Target, a response regulator from Telluribacter: MINHLLLIDDDPTTLKLLTLMVKRHNFAENVIVLRNGREGLDYFEKLRTGEVPHVPELIFLDVEMPVMNGWHFLEEYTTRYEHLFPNTKICICSFSFLPFDTERVRRYSSVLSYIRKPLVIEEINKLKEHELLIQNFPTPAAKSGTYAQGPNHN

Starting design, a 92-residue minibinder: MKYELSAEVLEDDDELVVVAYVTDVDTGEITAHVYIVDSADVENALLAEVSEDNPPGFDLHQLSPAEHSREVILAALEVLKEALKEYVEEQQ

Backbone model:
């Protein structure tokens, strides 16, 4: 399970839905919610100075936000913070999927996926199988090595 | 037609977050219609007629820029109510 997931999105209903979905489906244990790219950069500055202790393993980053959009956040993050937090990965989320956005995301080594919004459980389950995240989601049978089900109570 | 409909219910303390999904079969684009229902209002919400007007305790929010016809919105609301009804029955 992801221990700390950071959501950066300006829509409070999206944030509420995602928070509930990722917890219900055992994707993330703790969720940090921020409303725009500026809040995102401020959070990483606080991580850098030690003001807050929780380095996120994964960021869900909306690109269409007021104040500072997700592309501007990515540019500043890559320059100022990426080298300090090498284990932090990013999923870019957008309602629209443009061919040039696929090329653009390749510029950012911390971005592991570009995903269409709204995020549904099928996409969340696909993320559990991503090679950079698979270690967070061991199969119960492989981990326990038994035939009998011993799932955490779902 | 070109749309598939589904729904789910998520618990959040004294509220239920009920989501109806409208999927465009050709493009795979998804719109979510999110209703937040106070647990105290669930029975009233189930008895209300399906309409574009929100019954007490509903807070309708659409998560997508896509525009849908009135018929599609009403169909999404029916699927949402069916999911809410099923959820309530399973709690008993």
């Amino acid at each position: 399970m992801i221990n700390h997931l950071l959501l950066i999105d300006d829509d409070p209903t999206t944030l509420k839905l995602l928070t509930l979905m990722v917890k219900r489906h055992n994707f993330a244990e703790n969720v940090i919610v921020l409303r725009n790219g500026r809040e995102g950069l401020d959070y990483f500055e606080k991580l850098r100075t030690g003001e807050v202790p929780h380095v996120p393993e994964l960021i869900f980053l909306d690109v269409e936000m007021p104040v500072m959009n997700g592309w501007h956040f990515l540019e500043e993050y890559t320059t100022r913070y990426e080298h300090l937090f090498p284990n932090t990965k990013i999923c870019i989320c957008s309602f629209s999927f443009l061919p040039f956005d696929t090329e653009r995301v390749r510029r950012y080594s911390s971005v592991l996926s570009y995903i269409r919004k709204p995020l549904v459980i099928e996409e969340i389950n696909k993320l559990k199988e991503h090679e950079l995240l698979i270690q967070n989601f061991p199969t119960p049978a492989a981990k326990s090595g038994t035939y009998a089900q011993g799932p955490n109570h779902n | 037609m070109k749309y598939e409909l589904s729904a789910e219910v998520l618990e959040d303390d004294d509220e239920l977050v009920v989501v109806a999904y409208v999927t465009d079969v050709d493009t795979g684009e998804i719109t979510a219609h999110v209703y937040i229902v106070d647990s105290a209002d669930v029975e009233n919400a189930l008895l209300a007629e399906v309409s574009e007007d929100n019954p007490p305790g509903f807070d309708l929010h659409q998560l997508s820029p896509a525009e849908h016809s009135r018929e599609v919105i009403l169909a999404a609301l029916e699927v949402l109510k069916e999911a809410l009804k099923e959820y309530v029955e399973e709690q008993q």

The target site combines helical residues (Thr13, Thr14, Lys16, Leu17, Leu20, Met21, Arg24, His25), loop residues (Asp11, Phe95, Lys117 through Val120) and Arg116 on a strand. The binder meets it mainly with four strands. All structures and binding outcomes here come from computation, and none has been measured.

## Mutant 1

What happens with Y21L, E29Q and H61R together?

Prediction: Affinity is lower, so the starting design remains the incumbent, the best so far. On strand 2, Leu21 keeps tyrosine's contact with target Val120. On strand 3, neutral Gln29 gives up a salt bridge to target Arg116. On strand 4, Arg61 turns a hydrogen bond with target Asp11 into a salt bridge. The losses may outweigh that gain, but no mutation is tested alone.

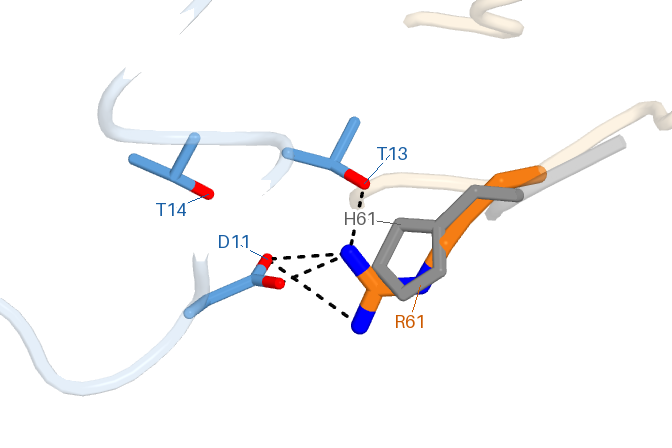
H61R beside target Asp11, Thr13 and Thr14, with the old side chain gray, the new one orange and target residues blue. The close-ups each come from a single predicted structure, whose polar contacts are dashed; the text follows the consensus of the predictions, so the two can differ.

## Mutant 2

How does L10F fare on strand 1?

Prediction: This is a better predicted binder and becomes the incumbent. Leucine rests against target Leu20 and Arg24, while phenylalanine also reaches Leu17 and Met21. The larger ring probably helps by covering more of this greasy helix face.

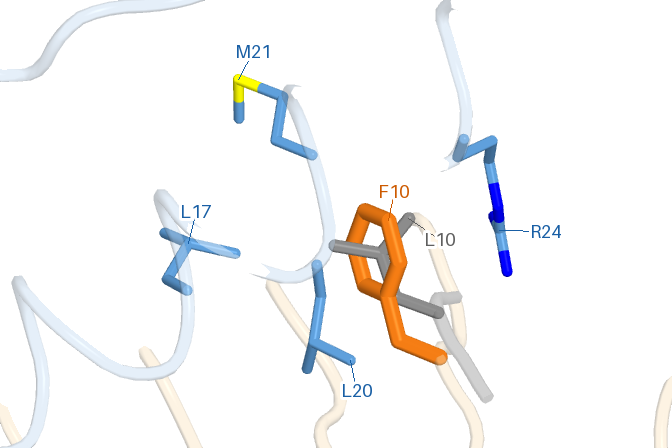
L10F with target Leu17, Leu20, Met21 and Arg24.

## Mutant 3

What does H61K do?

Prediction: Affinity is about the same, and the incumbent stays. Lysine keeps histidine's packing against target Thr13 and adds a salt bridge to Asp11. The charge pair may only repay the cost of shedding water and restraining a flexible side chain.

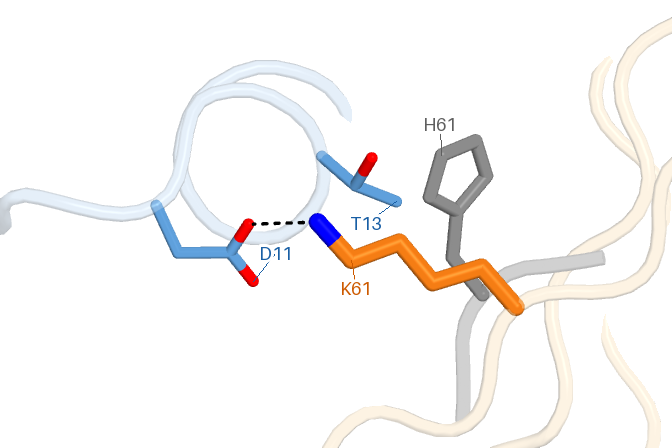
H61K with target Asp11 and Thr13.

## Mutant 4

What follows from I30R, L63Y and P65N?

Prediction: The mutant is expected to be a weaker binder and is dropped. Arg30 adds target Pro118 to its Val120 contact, and Tyr63 on strand 4 trades target Thr13 for Thr14, Phe95 and Pro118. In a binder loop, Asn65 only grazes target Phe95, which proline packs against. Losing that ring or placing a charge on nonpolar surface could be responsible.

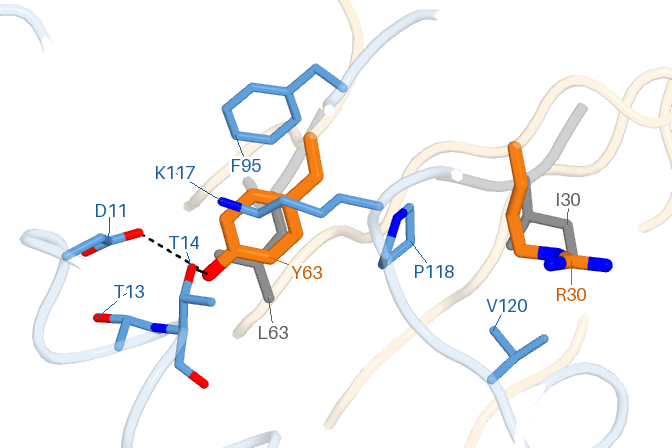
L63Y and I30R near target Thr13, Thr14, Phe95, Pro118 and Val120.

## Mutant 5

How do Y21W, I30T and P56D fare together?

Prediction: Affinity is higher, and all three join the incumbent. Tyr21 touches only target Val120, whereas tryptophan spans Leu17, Met21, Pro118 and Val120. Thr30 retains isoleucine's contact with target Val120, and loop position 56 has no lasting contact either way. The broad indole ring is the likeliest contributor, though its effect is not isolated.

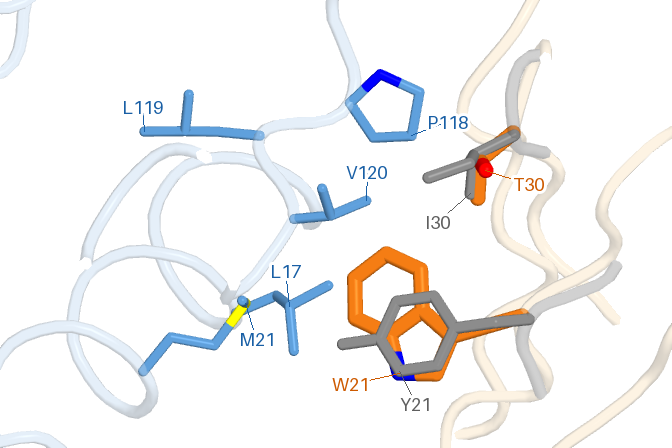
Y21W and I30T with target Leu17, Met21, Pro118, Leu119 and Val120.

## Mutant 6

What is the effect of T31A on strand 3?

Prediction: A stronger binder is expected, and Ala31 is carried forward. Both threonine and alanine merely brush target Pro118, and binder Leu63 loses its contact with target Thr13. The contacts do not explain the gain.

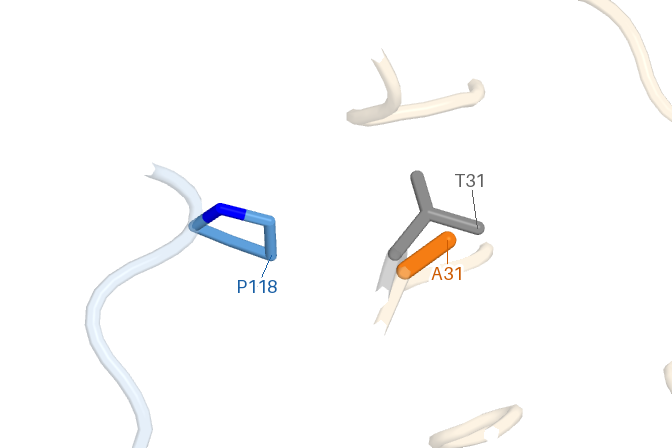
T31A near target Pro118.

## Mutant 7

What does the loop mutation H68Q do?

Prediction: Affinity is much lower, and the binder keeps His68. The histidine makes no lasting target contact, yet the mutant cannot be placed reliably on the target. His68 might support the binder's own structure.

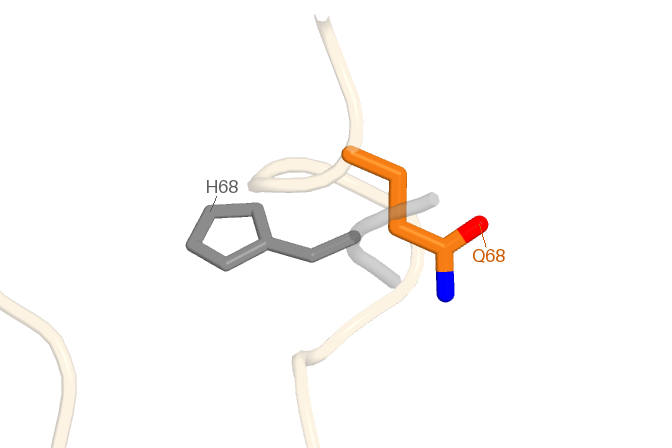
H68Q, with no target residue close enough to draw.

## Mutant 8

How does V19H fare on strand 2?

Prediction: It is a far poorer predicted binder and is set aside. Valine packs against target Leu17, while the mutant has no dependable bound arrangement. A larger, polar ring probably fits badly against this hydrophobic surface.

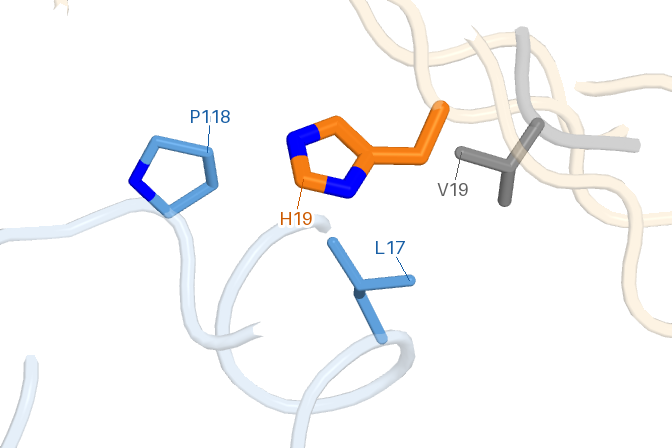
V19H with target Leu17 and Pro118.

## Mutant 9

What comes of K2G, A40E and E78Q?

Prediction: Affinity is essentially unchanged, so none is kept. These loop and helix positions make no sustained target contact before or after, which may explain the tolerance. Binder Trp21 loses touch with target Leu17 at no evident cost.

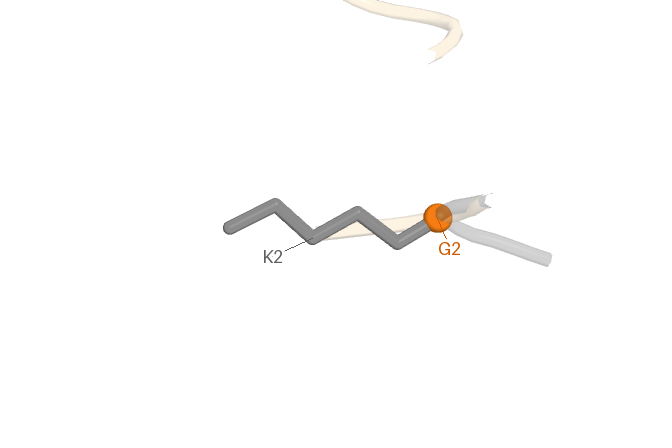
K2G, with no target residue within drawing range.

## Mutant 10

What about M1S at the binder's N-terminus?

Prediction: The mutant is a comparable binder, and the incumbent stands. Neither methionine nor serine holds a target contact, although binder Trp21 no longer packs against target Pro118.

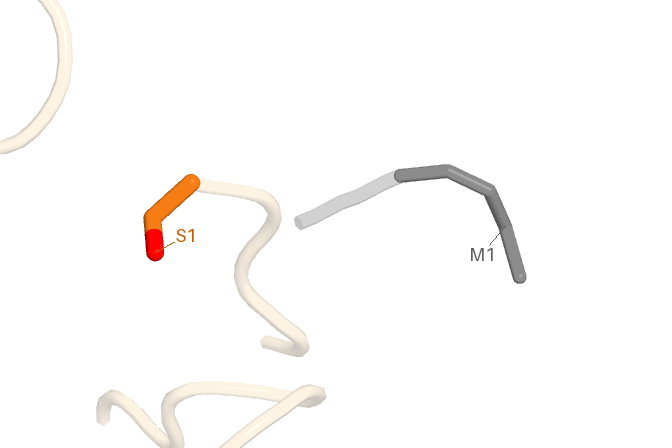
M1S, with the old binder laid onto the new pose and no target residue near enough to show.

## Mutant 11

What does A32F do on strand 3?

Prediction: Affinity falls sharply, so Ala32 stays. Alanine lightly touches target Pro118, and with phenylalanine the binder's placement becomes uncertain. The ring may need more room than this spot offers.

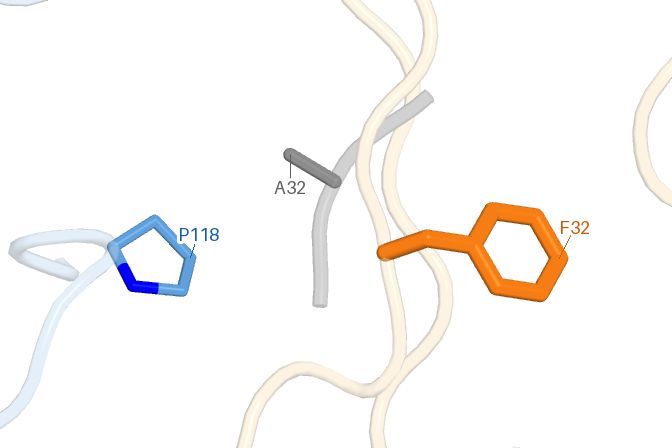
A32F near target Pro118, with the mutant laid onto the earlier design's pose.

## Mutant 12

How does E15W fare on strand 2?

Prediction: A much weaker binder is expected, and the mutation is discarded. Glutamate forms a salt bridge with target Lys16, whereas tryptophan lies against Met21 and Arg24 in a shifted pose. Binder Ile36 also loses target Lys16. The bulky ring may favor a less suitable alignment.

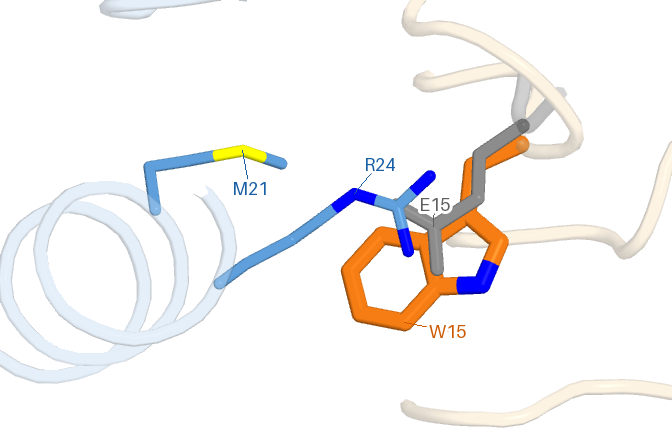
E15W with target Met21 and Arg24, the old binder laid onto the new pose.

## Mutant 13

What happens with A32I?

Prediction: This is a much poorer predicted binder, leaving the incumbent in place. Isoleucine reaches target Leu17 and packs against Pro118, but binder Trp21 loses target Leu17 and binder Thr30 loses target Val120. As with phenylalanine, extra bulk here probably crowds the interface.

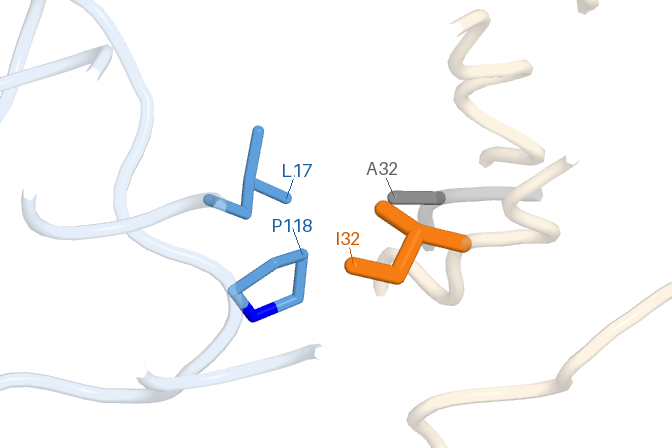
A32I with target Leu17 and Pro118.

## Mutant 14

What is the effect of E15V?

Prediction: Affinity holds about level, and Glu15 is retained. Valine gives up the salt bridge to target Lys16 and makes no lasting contact instead. The bridge therefore seems dispensable, suggesting that the E15W result owes more to bulk and the shifted pose than to lost charge.

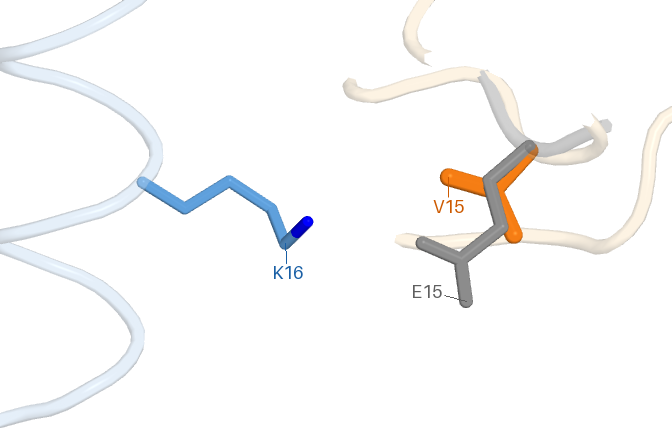
E15V near target Lys16.

## Mutant 15

How do F10L, W21Y and H61E fare together?

Prediction: Affinity is far lower, and none is adopted. Leu10 loses target Leu17 and Met21, and Tyr21 retains only target Val120. Glu61 hydrogen-bonds to target Thr13 but brings negative charge close to Asp11. Reduced hydrophobic coverage and repulsion plausibly both contribute, in unknown shares.

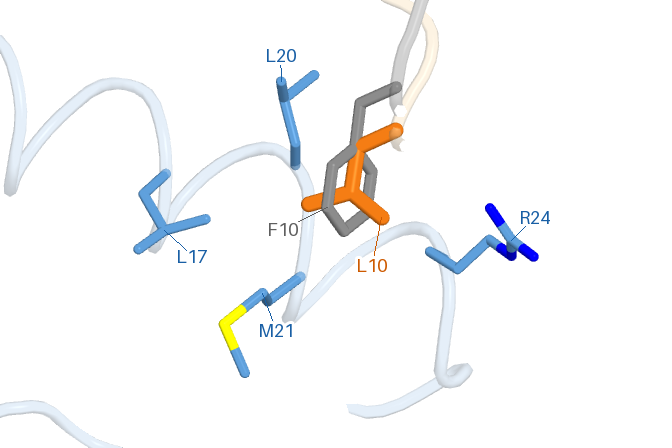
F10L with target Leu17, Leu20, Met21 and Arg24.

## Mutant 16

What does E8T do on strand 1?

Prediction: Affinity is much the same, so the incumbent remains. Glutamate forms a salt bridge with target Arg24, which threonine only skims, while binder Ala32 settles against target Pro118. This charge pair appears to add little.

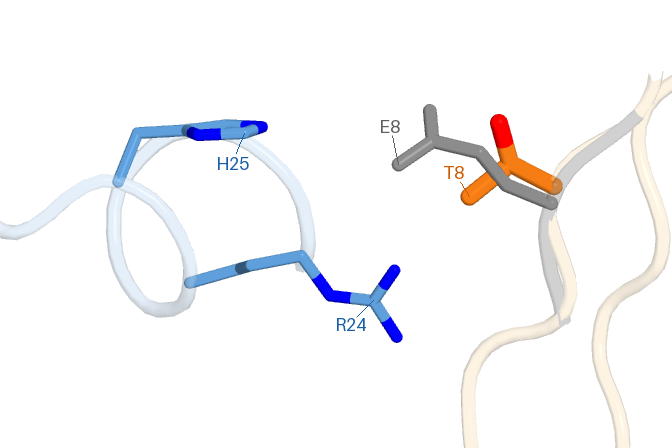
E8T with target Arg24 and His25.

## Mutant 17

What follows from E11R on strand 1?

Prediction: The mutant is expected to be a far weaker binder and is not kept. Glutamate just brushes target Leu20, and arginine has no lasting contact. The pose shifts, and binder Trp21 loses target Leu17. Charge reversal may be unfavorable near a helix bearing target Lys16 and Arg24, but no direct contact shows this.

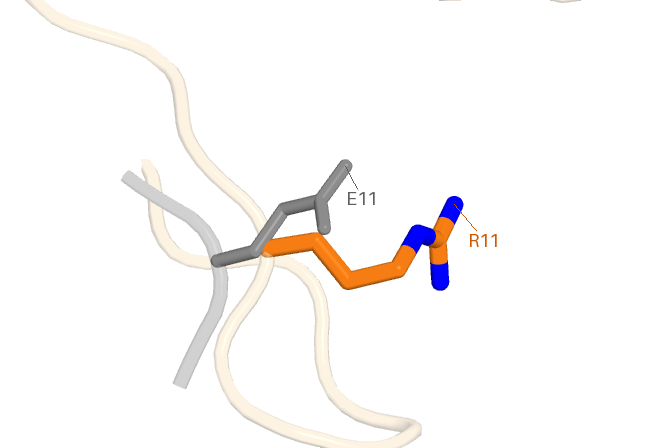
E11R, with the old binder laid onto the new pose and no target residue close enough to draw.

## The resulting design

The overall best is mutant 6, carrying L10F, Y21W, I30T, T31A and P56D. It is a far better predicted binder than the start, with a confidently modelled interface.

Final sequence: MKYELSAEVFEDDDELVVVAWVTDVDTGETAAHVYIVDSADVENALLAEVSEDNPDGFDLHQLSPAEHSREVILAALEVLKEALKEYVEEQQ

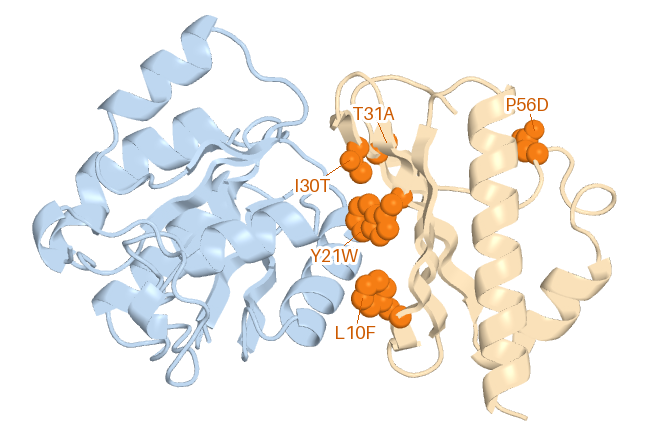
The final complex, with the target pale blue, the binder pale orange and side chains that differ from the start as orange spheres.

## What does this target want from a binder?

The predictions favor broad hydrophobic coverage of target Leu17, Leu20, Met21, Pro118 and Val120. Binder Phe10 has the clearest support, with Trp21 a likely partner and nonpolar Val19 against target Leu17. Alanine is favored at binder positions 31 and 32.

Around this core, binder Val9 makes a backbone hydrogen bond to target Arg24, binder Asp12 pairs with target Lys16, and binder Val17, Val34 and Ile36 pack along the same helix, though none is varied. Binder His61 meets target Asp11, where lysine does about as well, and binder Pro65 rests on target Phe95. The salt bridges from binder Glu8 and Glu15 each appear optional.

In the binder, the predictions argue against bulk at 32, tryptophan at 15, histidine at 19, arginine at 11, glutamine at 68 and possibly negative charge at 61.